# A minibinder at the helix and strand face of a bacterial acyl-CoA thioesterase

Target, a bacterial acyl-CoA thioesterase: MPADANAYGDIFGGWLMSLMDMGAGLIAARRSHGRAVTVAMDGMQFHSPVKIGDEVSVYGELRKVGRTSLVIGIEAWRRPRHQEIANKVTEATFTFVAVDEDNRPRPVGQE

Starting design, a 70-residue minibinder: DDPVDFELDLDLDDEDESPEEIVKRLMKRFKRVLKEIAEENGDSISFEFFKEQEKKFRKLLRELLKELQR

The two are predicted to dock like this:
Amino acid sequence: MPADANAYGDIFGGWLMSLMDMGAGLIAARRSHGRAVTVAMDGMQFHSPVKIGDEVSVYGELRKVGRTSLVIGIEAWRRPRHQEIANKVTEATFTFVAVDEDNRPRPVGQE
Amino acid sequence: DDPVDFELDLDLDDEDESPEEIVKRLMKRFKRVLKEIAEENGDSISFEFFKEQEKKFRKLLRELLKELQR
């Protein structure tokens, strides 16, 4: 519904959250040396809408590693085409759990 | 400015590129990210995992470009 796209303008919360989750998943997989699954997303805040024609950048940071869990911060930024200044669109904290072949929790392990 | 563990830029310069060219360019960049992760982890992360990520990212790119079309 184009006319009702409040927080994201024309580029959409579901799409952006999927991209952010994918980025967080790569961090989790790299650090835990295997599969990890999203178990929580917290602190989602939308600072400005994303519009058609924006350049979108996603940044992620590993914040905490527990025995089986990982806490990862993700930010999305936009820069409108023809402008130099980027603005934060959204941010969230993702919690992942490292899992085995049966999707049961496993130790994250050593670096 | 700050250290980050992951960075991905979706530079959609559509003035000189077709949607197919944009997908190809961004997929190449994404595959480079995946290759670095694979090299850091050796065989600990399955080949299937990386193929799943490629498929997921390509789908996200095509969905994005469809929404950005005129």

The site combined a helical surface of the target, from W15 to R30, with an exposed strand from E55 to L62. The binder paired its own strand with that edge through backbone hydrogen bonds and laid two helices over the helical surface. Nothing was tested at the bench, and all structures and binding effects came from computation. Each mutant was compared with the reference, the best design up to that point, which changed only where stated.

## The first helix and the paired strand

The first mutant carried L to F at position 34 and E to A at position 67. Binder L34 had rested on target L26, while E67 had no stable partner. It was predicted to bind far worse. F34 still met target L26 and A67 reached target I11. New contacts formed with target I52 and G53, but binder F30 lost target L26, and binder N41 and S44 lost target H33. The larger ring may have displaced the first helix.

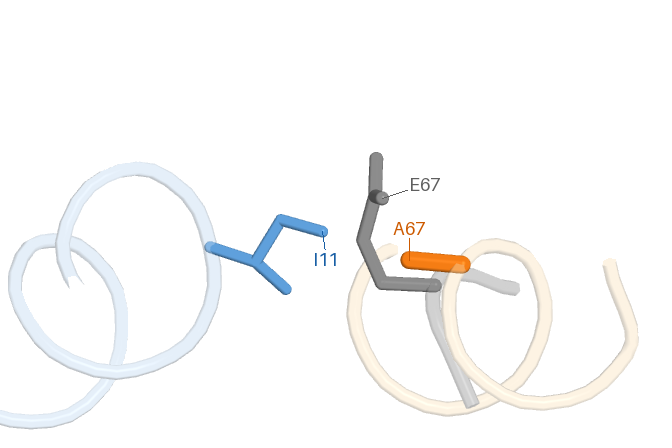
E to A at position 67 beside target I11, with the old binder laid onto the new pose; in close-ups the old side chain is gray, the new one orange and target residues blue. The close-ups each come from a single predicted structure, whose polar contacts are dashed; the text follows the consensus of the predictions, so the two can differ.

Next came L to E at position 8 and F to W at position 30. The backbone of binder L8 had paired with target V58, and F30 had covered target M22 and L26. This mutant ranked far lower, and its placement on the target was uncertain. A charge on the strand or an oversized ring could each have disturbed the nonpolar packing.

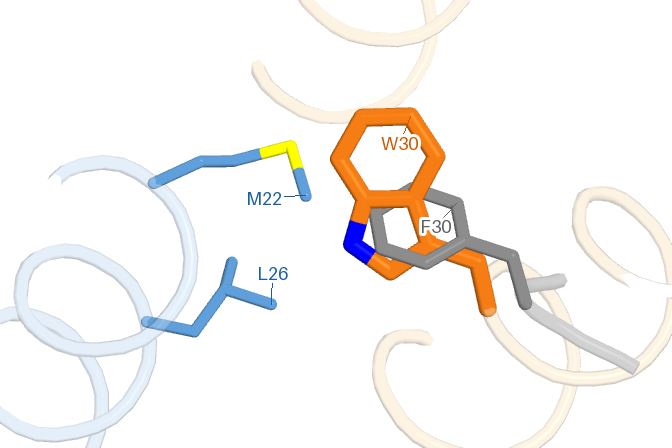
F to W at position 30, overlaid on the earlier pose, with target M22 and L26.

L to W at position 10 was combined with S to I at position 44. Binder L10 had touched target W15 and V56, also pairing with the V56 backbone, and S44 had lain against target H33. The result was a much poorer predicted binder, with no reliable binding mode. Tryptophan was possibly too bulky for the space, though the loop replacement could have contributed.

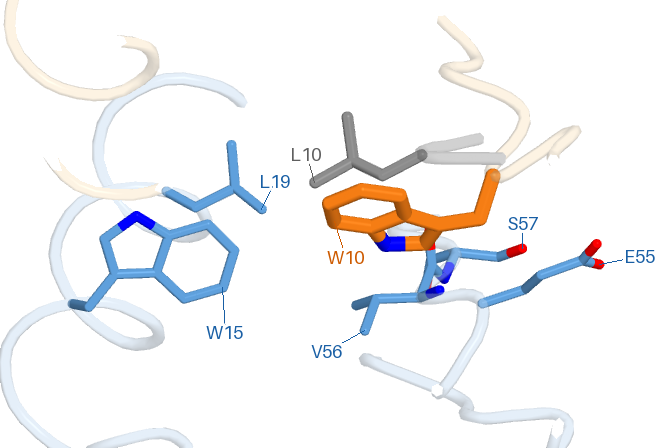
L to W at position 10, overlaid on the earlier pose, among target W15, L19 and E55 to S57.

Another mutant had D to E at position 14 and I to E at position 37. Binder D14 had formed a salt bridge with target R81, and I37 had leaned on target L26 and R30. It was expected to be a far weaker binder. E14 only grazed target R81, which binder D11 now engaged. E37 gained a salt bridge with target R30 but left L26, as did binder Q53, and binder N41 lost its bond to target H33. New ion pairs apparently did not repay these losses.

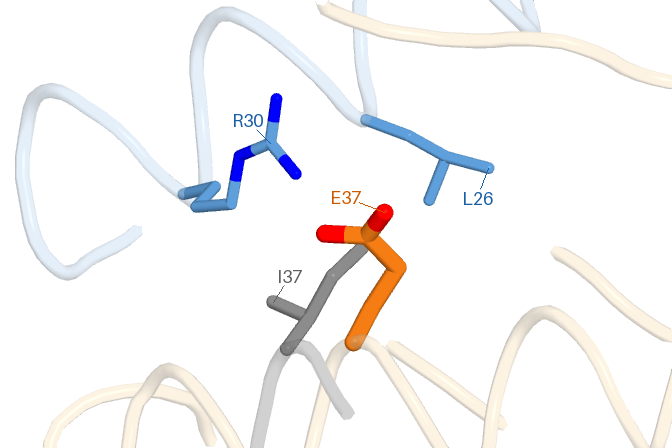
I to E at position 37, with target L26 and R30.

L to I at position 34 came with F to L at position 57. Binder L34 had contacted target L26, and F57 had spanned target L19 and M22. Together the replacements were predicted to be very harmful. I34 scarcely reached target L26, L57 kept only target M22, and binder L10 lost target W15. Hydrophobicity alone seemed insufficient, since shape and reach also determined what was covered.

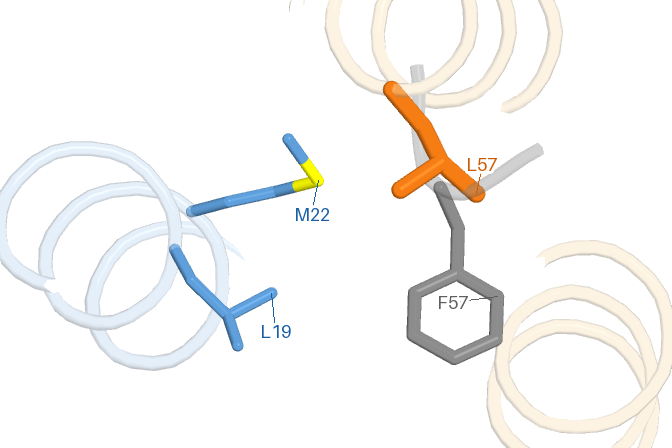
F to L at position 57, with target L19 and M22.

## The strand, its adjoining loop and the second helix

The next replacements were L to H at position 12 and L to Y at position 60. Binder L12 had merely brushed target D54, whereas L60 had nestled among target W15, S18 and L19, with a backbone hydrogen bond to W15. The mutant ranked much lower and could not be placed with confidence. Position 60 was the likelier cause, as a site fitted to leucine might not accept a long ring with a hydroxyl.

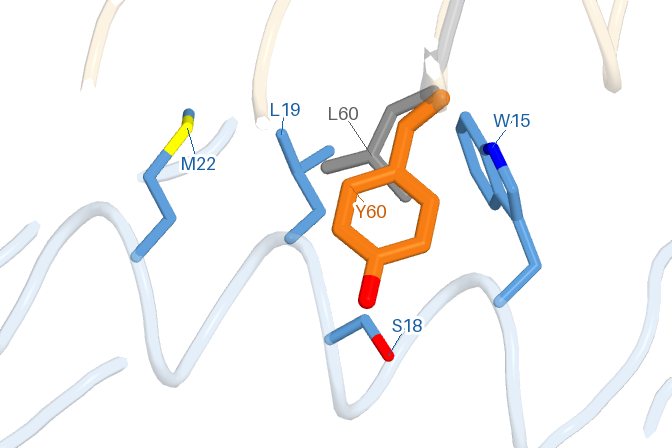
L to Y at position 60, overlaid on the earlier pose, with target W15, S18, L19 and M22.

Both replacements in the following mutant lay on the strand: D to K at position 5 and L to I at position 10. Binder D5 had touched target I27 and E61 and hydrogen-bonded with R30, G60 and L62, while L10 had met target W15 and V56. Binding was predicted to be worse. K5 retained none of that network and lay against target Y59, which binder E7 lost. I10 kept its backbone bond to target V56, but its side chain now met L19. Lysine probably could not stand in for a short hydrogen-bond acceptor, although the two effects were not separated.

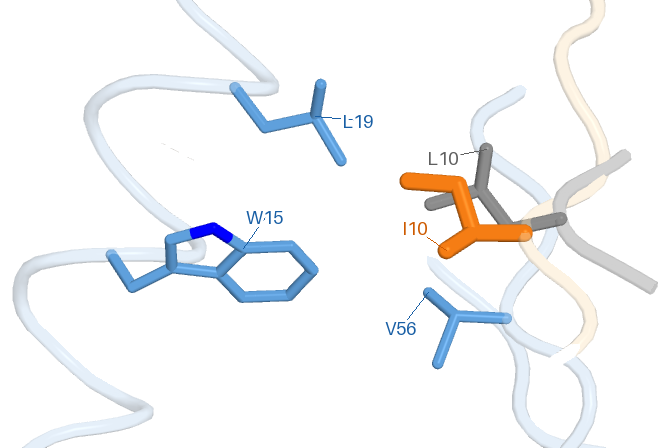
L to I at position 10, with target W15, L19 and V56.

F to N at position 6 was paired with E to D at position 15. The ring of binder F6 had sat among target G23, L26, I27 and V58, with its backbone bonded to G60, and E15 had made a salt bridge with target R81. A far weaker binder was expected, and no dependable complex emerged. Target G23, having no side chain, presumably left a hollow that a ring could fill and a small amide could not.

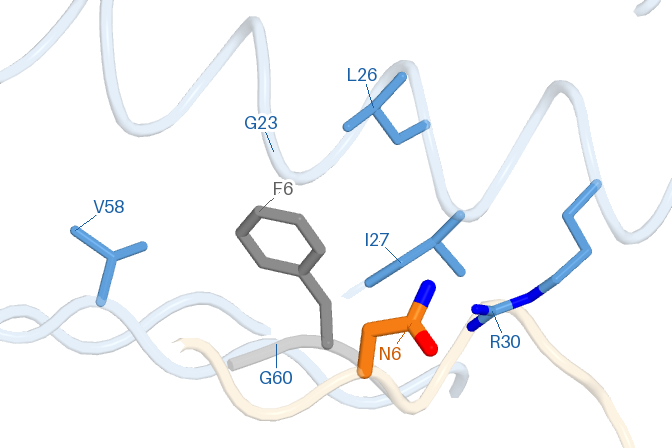
F to N at position 6, overlaid on the earlier pose, with target G23, L26, I27, R30, V58 and G60.

## The two ends of the interface

L to V at position 12 was tried with E to M at position 67. Binder L12 had only skimmed target D54, and E67 had made no lasting contact. This mutant was predicted to bind better and became the reference. V12 had no steady partner, but M67 reached target I11, F12 and W15. A long, flexible, nonpolar side chain plausibly covered a patch that glutamate had left unused, though valine may also have helped the loop.

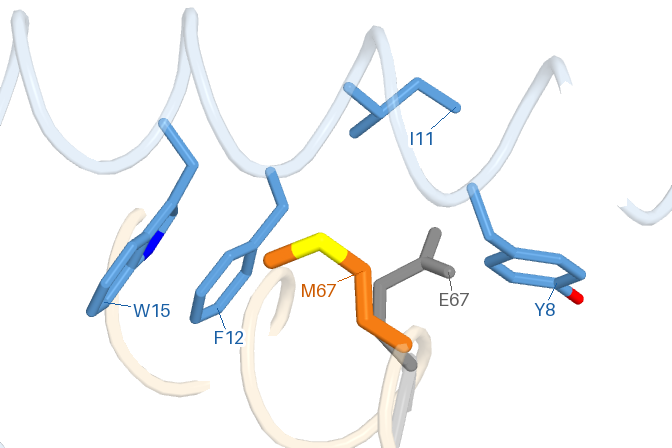
E to M at position 67, with target Y8, I11, F12 and W15.

On this background came F to Q at position 6 and L to F at position 68. Binder F6 had occupied the hollow by target G23, L26, I27 and V58, and L68 had touched target I52. The mutant ranked far below the reference, with its position on the target unresolved. Glutamine, like asparagine, was probably too polar for the hollow; the effect of F68 remained unknown.

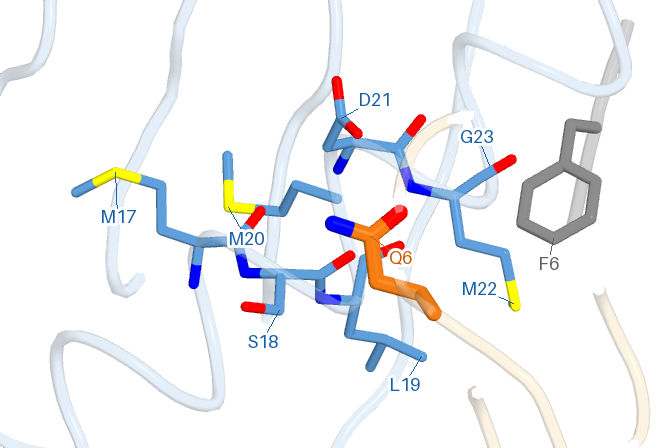
F to Q at position 6, overlaid on the earlier pose, with target residues M17 to G23.

A further mutant joined D to T at position 9 with K to R at position 56. In the reference, binder D9 had hydrogen-bonded to target S57, and K56 had lain against target M22. It was a better predicted binder, and both replacements were carried forward in a new reference. T9 kept the bond to target S57 and added contact with E55. R56 kept target M22, formed a salt bridge with D21 and bonded to the S18 backbone. Either could have helped: threonine suits strands and removed a negative charge near target E55, while arginine can donate hydrogen bonds in several directions.

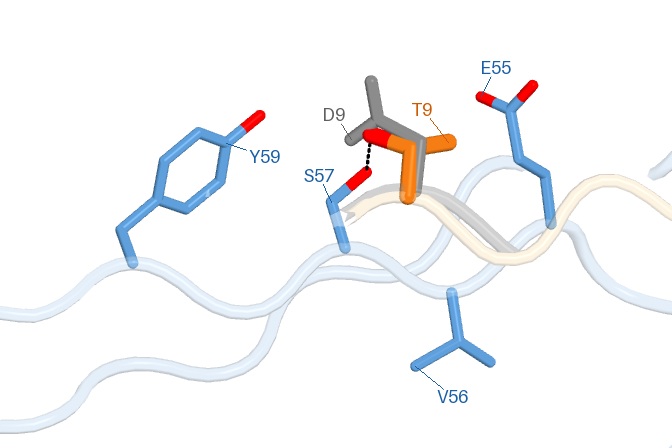
D to T at position 9, with target E55, V56, S57 and Y59.

V to N at position 4 and D to P at position 11 flanked the strand. Binder V4 had touched target Y59, and D11 had sat against the like-charged target E55. The pair was predicted to be very harmful. N4 still met target Y59, while P11 only brushed target D54 and E55. These small contact changes did not explain the size of the drop; proline may have constrained the backbone leaving the strand.

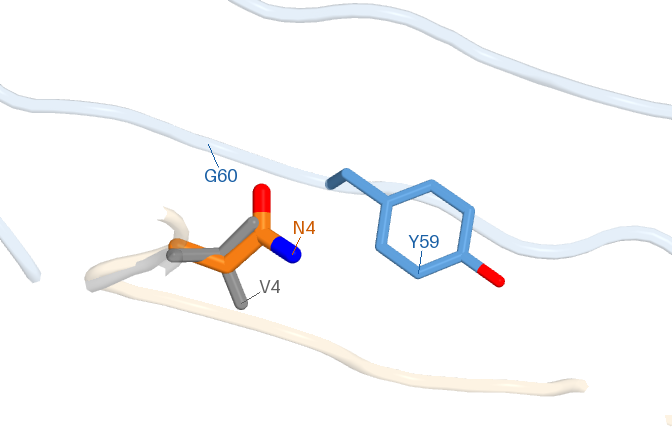
V to N at position 4, with target Y59 and G60.

## The helices around target W15 and R30

L to P at position 60 was accompanied by L to A at position 64. Both binder leucines had rested on target W15, and L60 also on S18 and L19. This mutant was expected to be a much weaker binder, and it had no trustworthy placement. Proline probably disrupted the helix, while alanine offered little surface to the tryptophan.

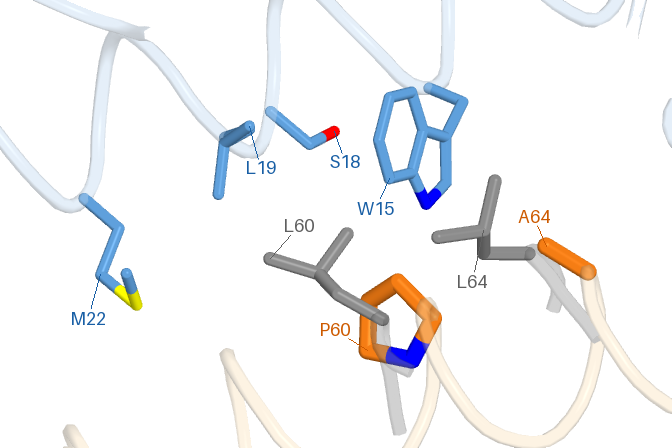
L to P at position 60 and L to A at position 64, overlaid on the earlier pose, with target W15, S18, L19 and M22.

Then came N to T at position 41 and L to I at position 68. Binder N41 had touched target R30 and hydrogen-bonded to H33, and L68 had met target I52. The mutant ranked about level with the reference, which was retained. T41 lay against target R30 and H33, and I68 kept target I52. Binder S44 shifted its hydrogen bond from the backbone of target H33 to the side chain, and binder L64 gained target F12. These rim positions seemed to accept similar side chains.

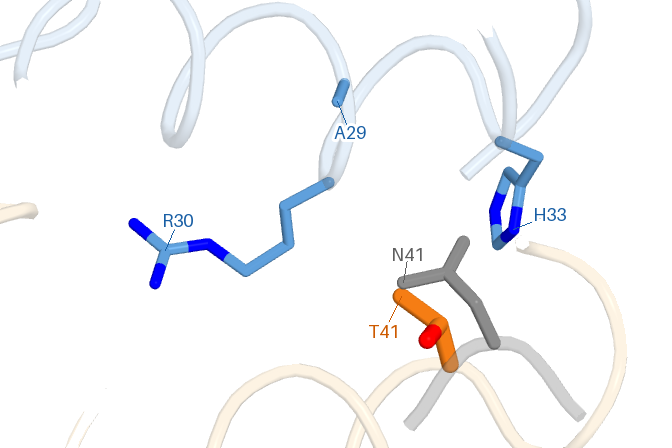
N to T at position 41, with target A29, R30 and H33.

I to Q at position 37 was combined with L to Y at position 60. Binder I37 had contacted target L26 and R30, and L60 target W15, S18 and L19. The prediction was for far worse binding, without a credible pose. Tyrosine at 60 had now given this result with different partners, which cast suspicion on it without clearing Q37.

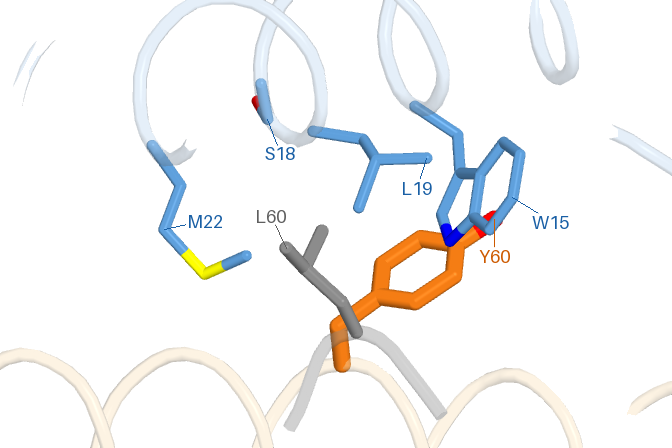
L to Y at position 60, overlaid on the earlier pose, beside target W15, S18, L19 and M22.

L to D at position 60 and M to L at position 67 both altered the second helix. Binder L60 had fitted against target W15, S18 and L19, and M67 against target I11 and W15. The mutant was a far poorer predicted binder, and its arrangement on the target was doubtful. Burying a carboxylate at 60 was probably costly, and it obscured whether leucine could serve at 67.

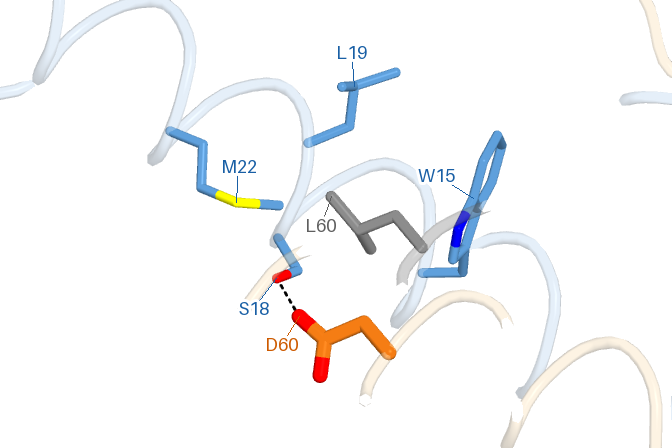
L to D at position 60, with target W15, S18, L19 and M22.

F to N at position 6 returned alongside F to A at position 57. Binder F6 had lodged among target G23, L26, I27 and V58, and F57 had covered target L19 and M22. This mutant ranked far lower and found no convincing placement. Removing both rings likely left much of the target's nonpolar surface uncovered.

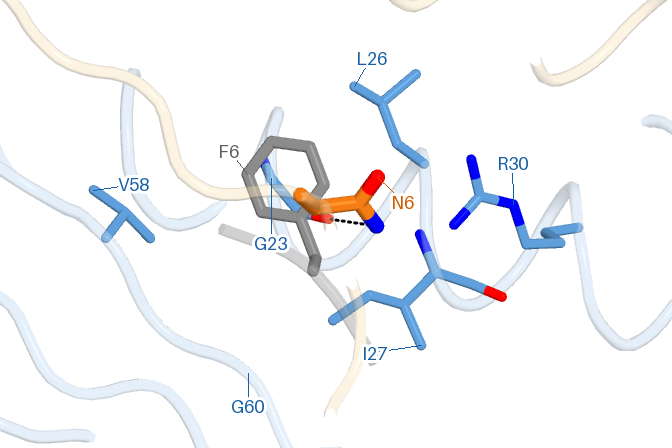
F to N at position 6, with target G23, L26, I27, R30, V58 and G60.

## The whole interface

The best design carried D to T at position 9, L to V at position 12, K to R at position 56 and E to M at position 67. It was predicted to bind far better than the starting design, with a confidently modelled interface.

Final design: DDPVDFELTLDVDDEDESPEEIVKRLMKRFKRVLKEIAEENGDSISFEFFKEQEKRFRKLLRELLKMLQR

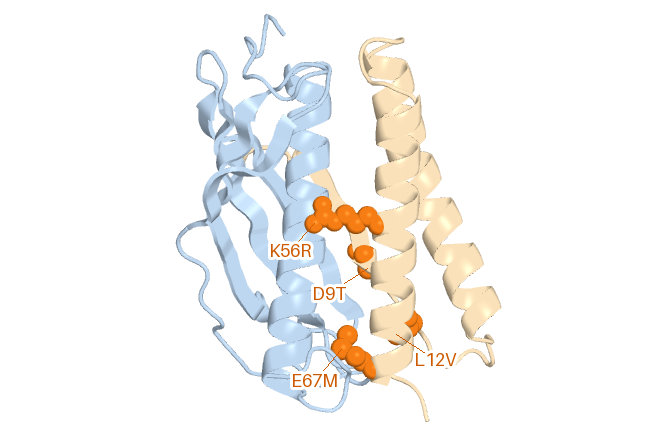
The final complex, with the target pale blue, the binder pale orange and side chains that differ from the start as orange spheres.

Because replacements came in pairs, the preferences at single positions remained inferences. The predictions favored a binder strand paired with target V56, V58 and G60, carrying aspartate at 5, phenylalanine at 6 for the hollow by target G23, and leucines at 8 and 10. Over target W15, L19, M22 and L26 they favored closely fitted nonpolar side chains: binder F30, L34, I37, F57, L60 and L64, extended by methionine at 67 toward target I11. At the polar margin they favored threonine at 9 beside target E55 and S57, and arginine at 56 facing target D21, while binder positions 41 and 68 allowed some latitude. They disfavored polar or charged residues in the nonpolar core, larger or smaller substitutes for its well-fitted side chains, and proline in the second helix or just after the strand.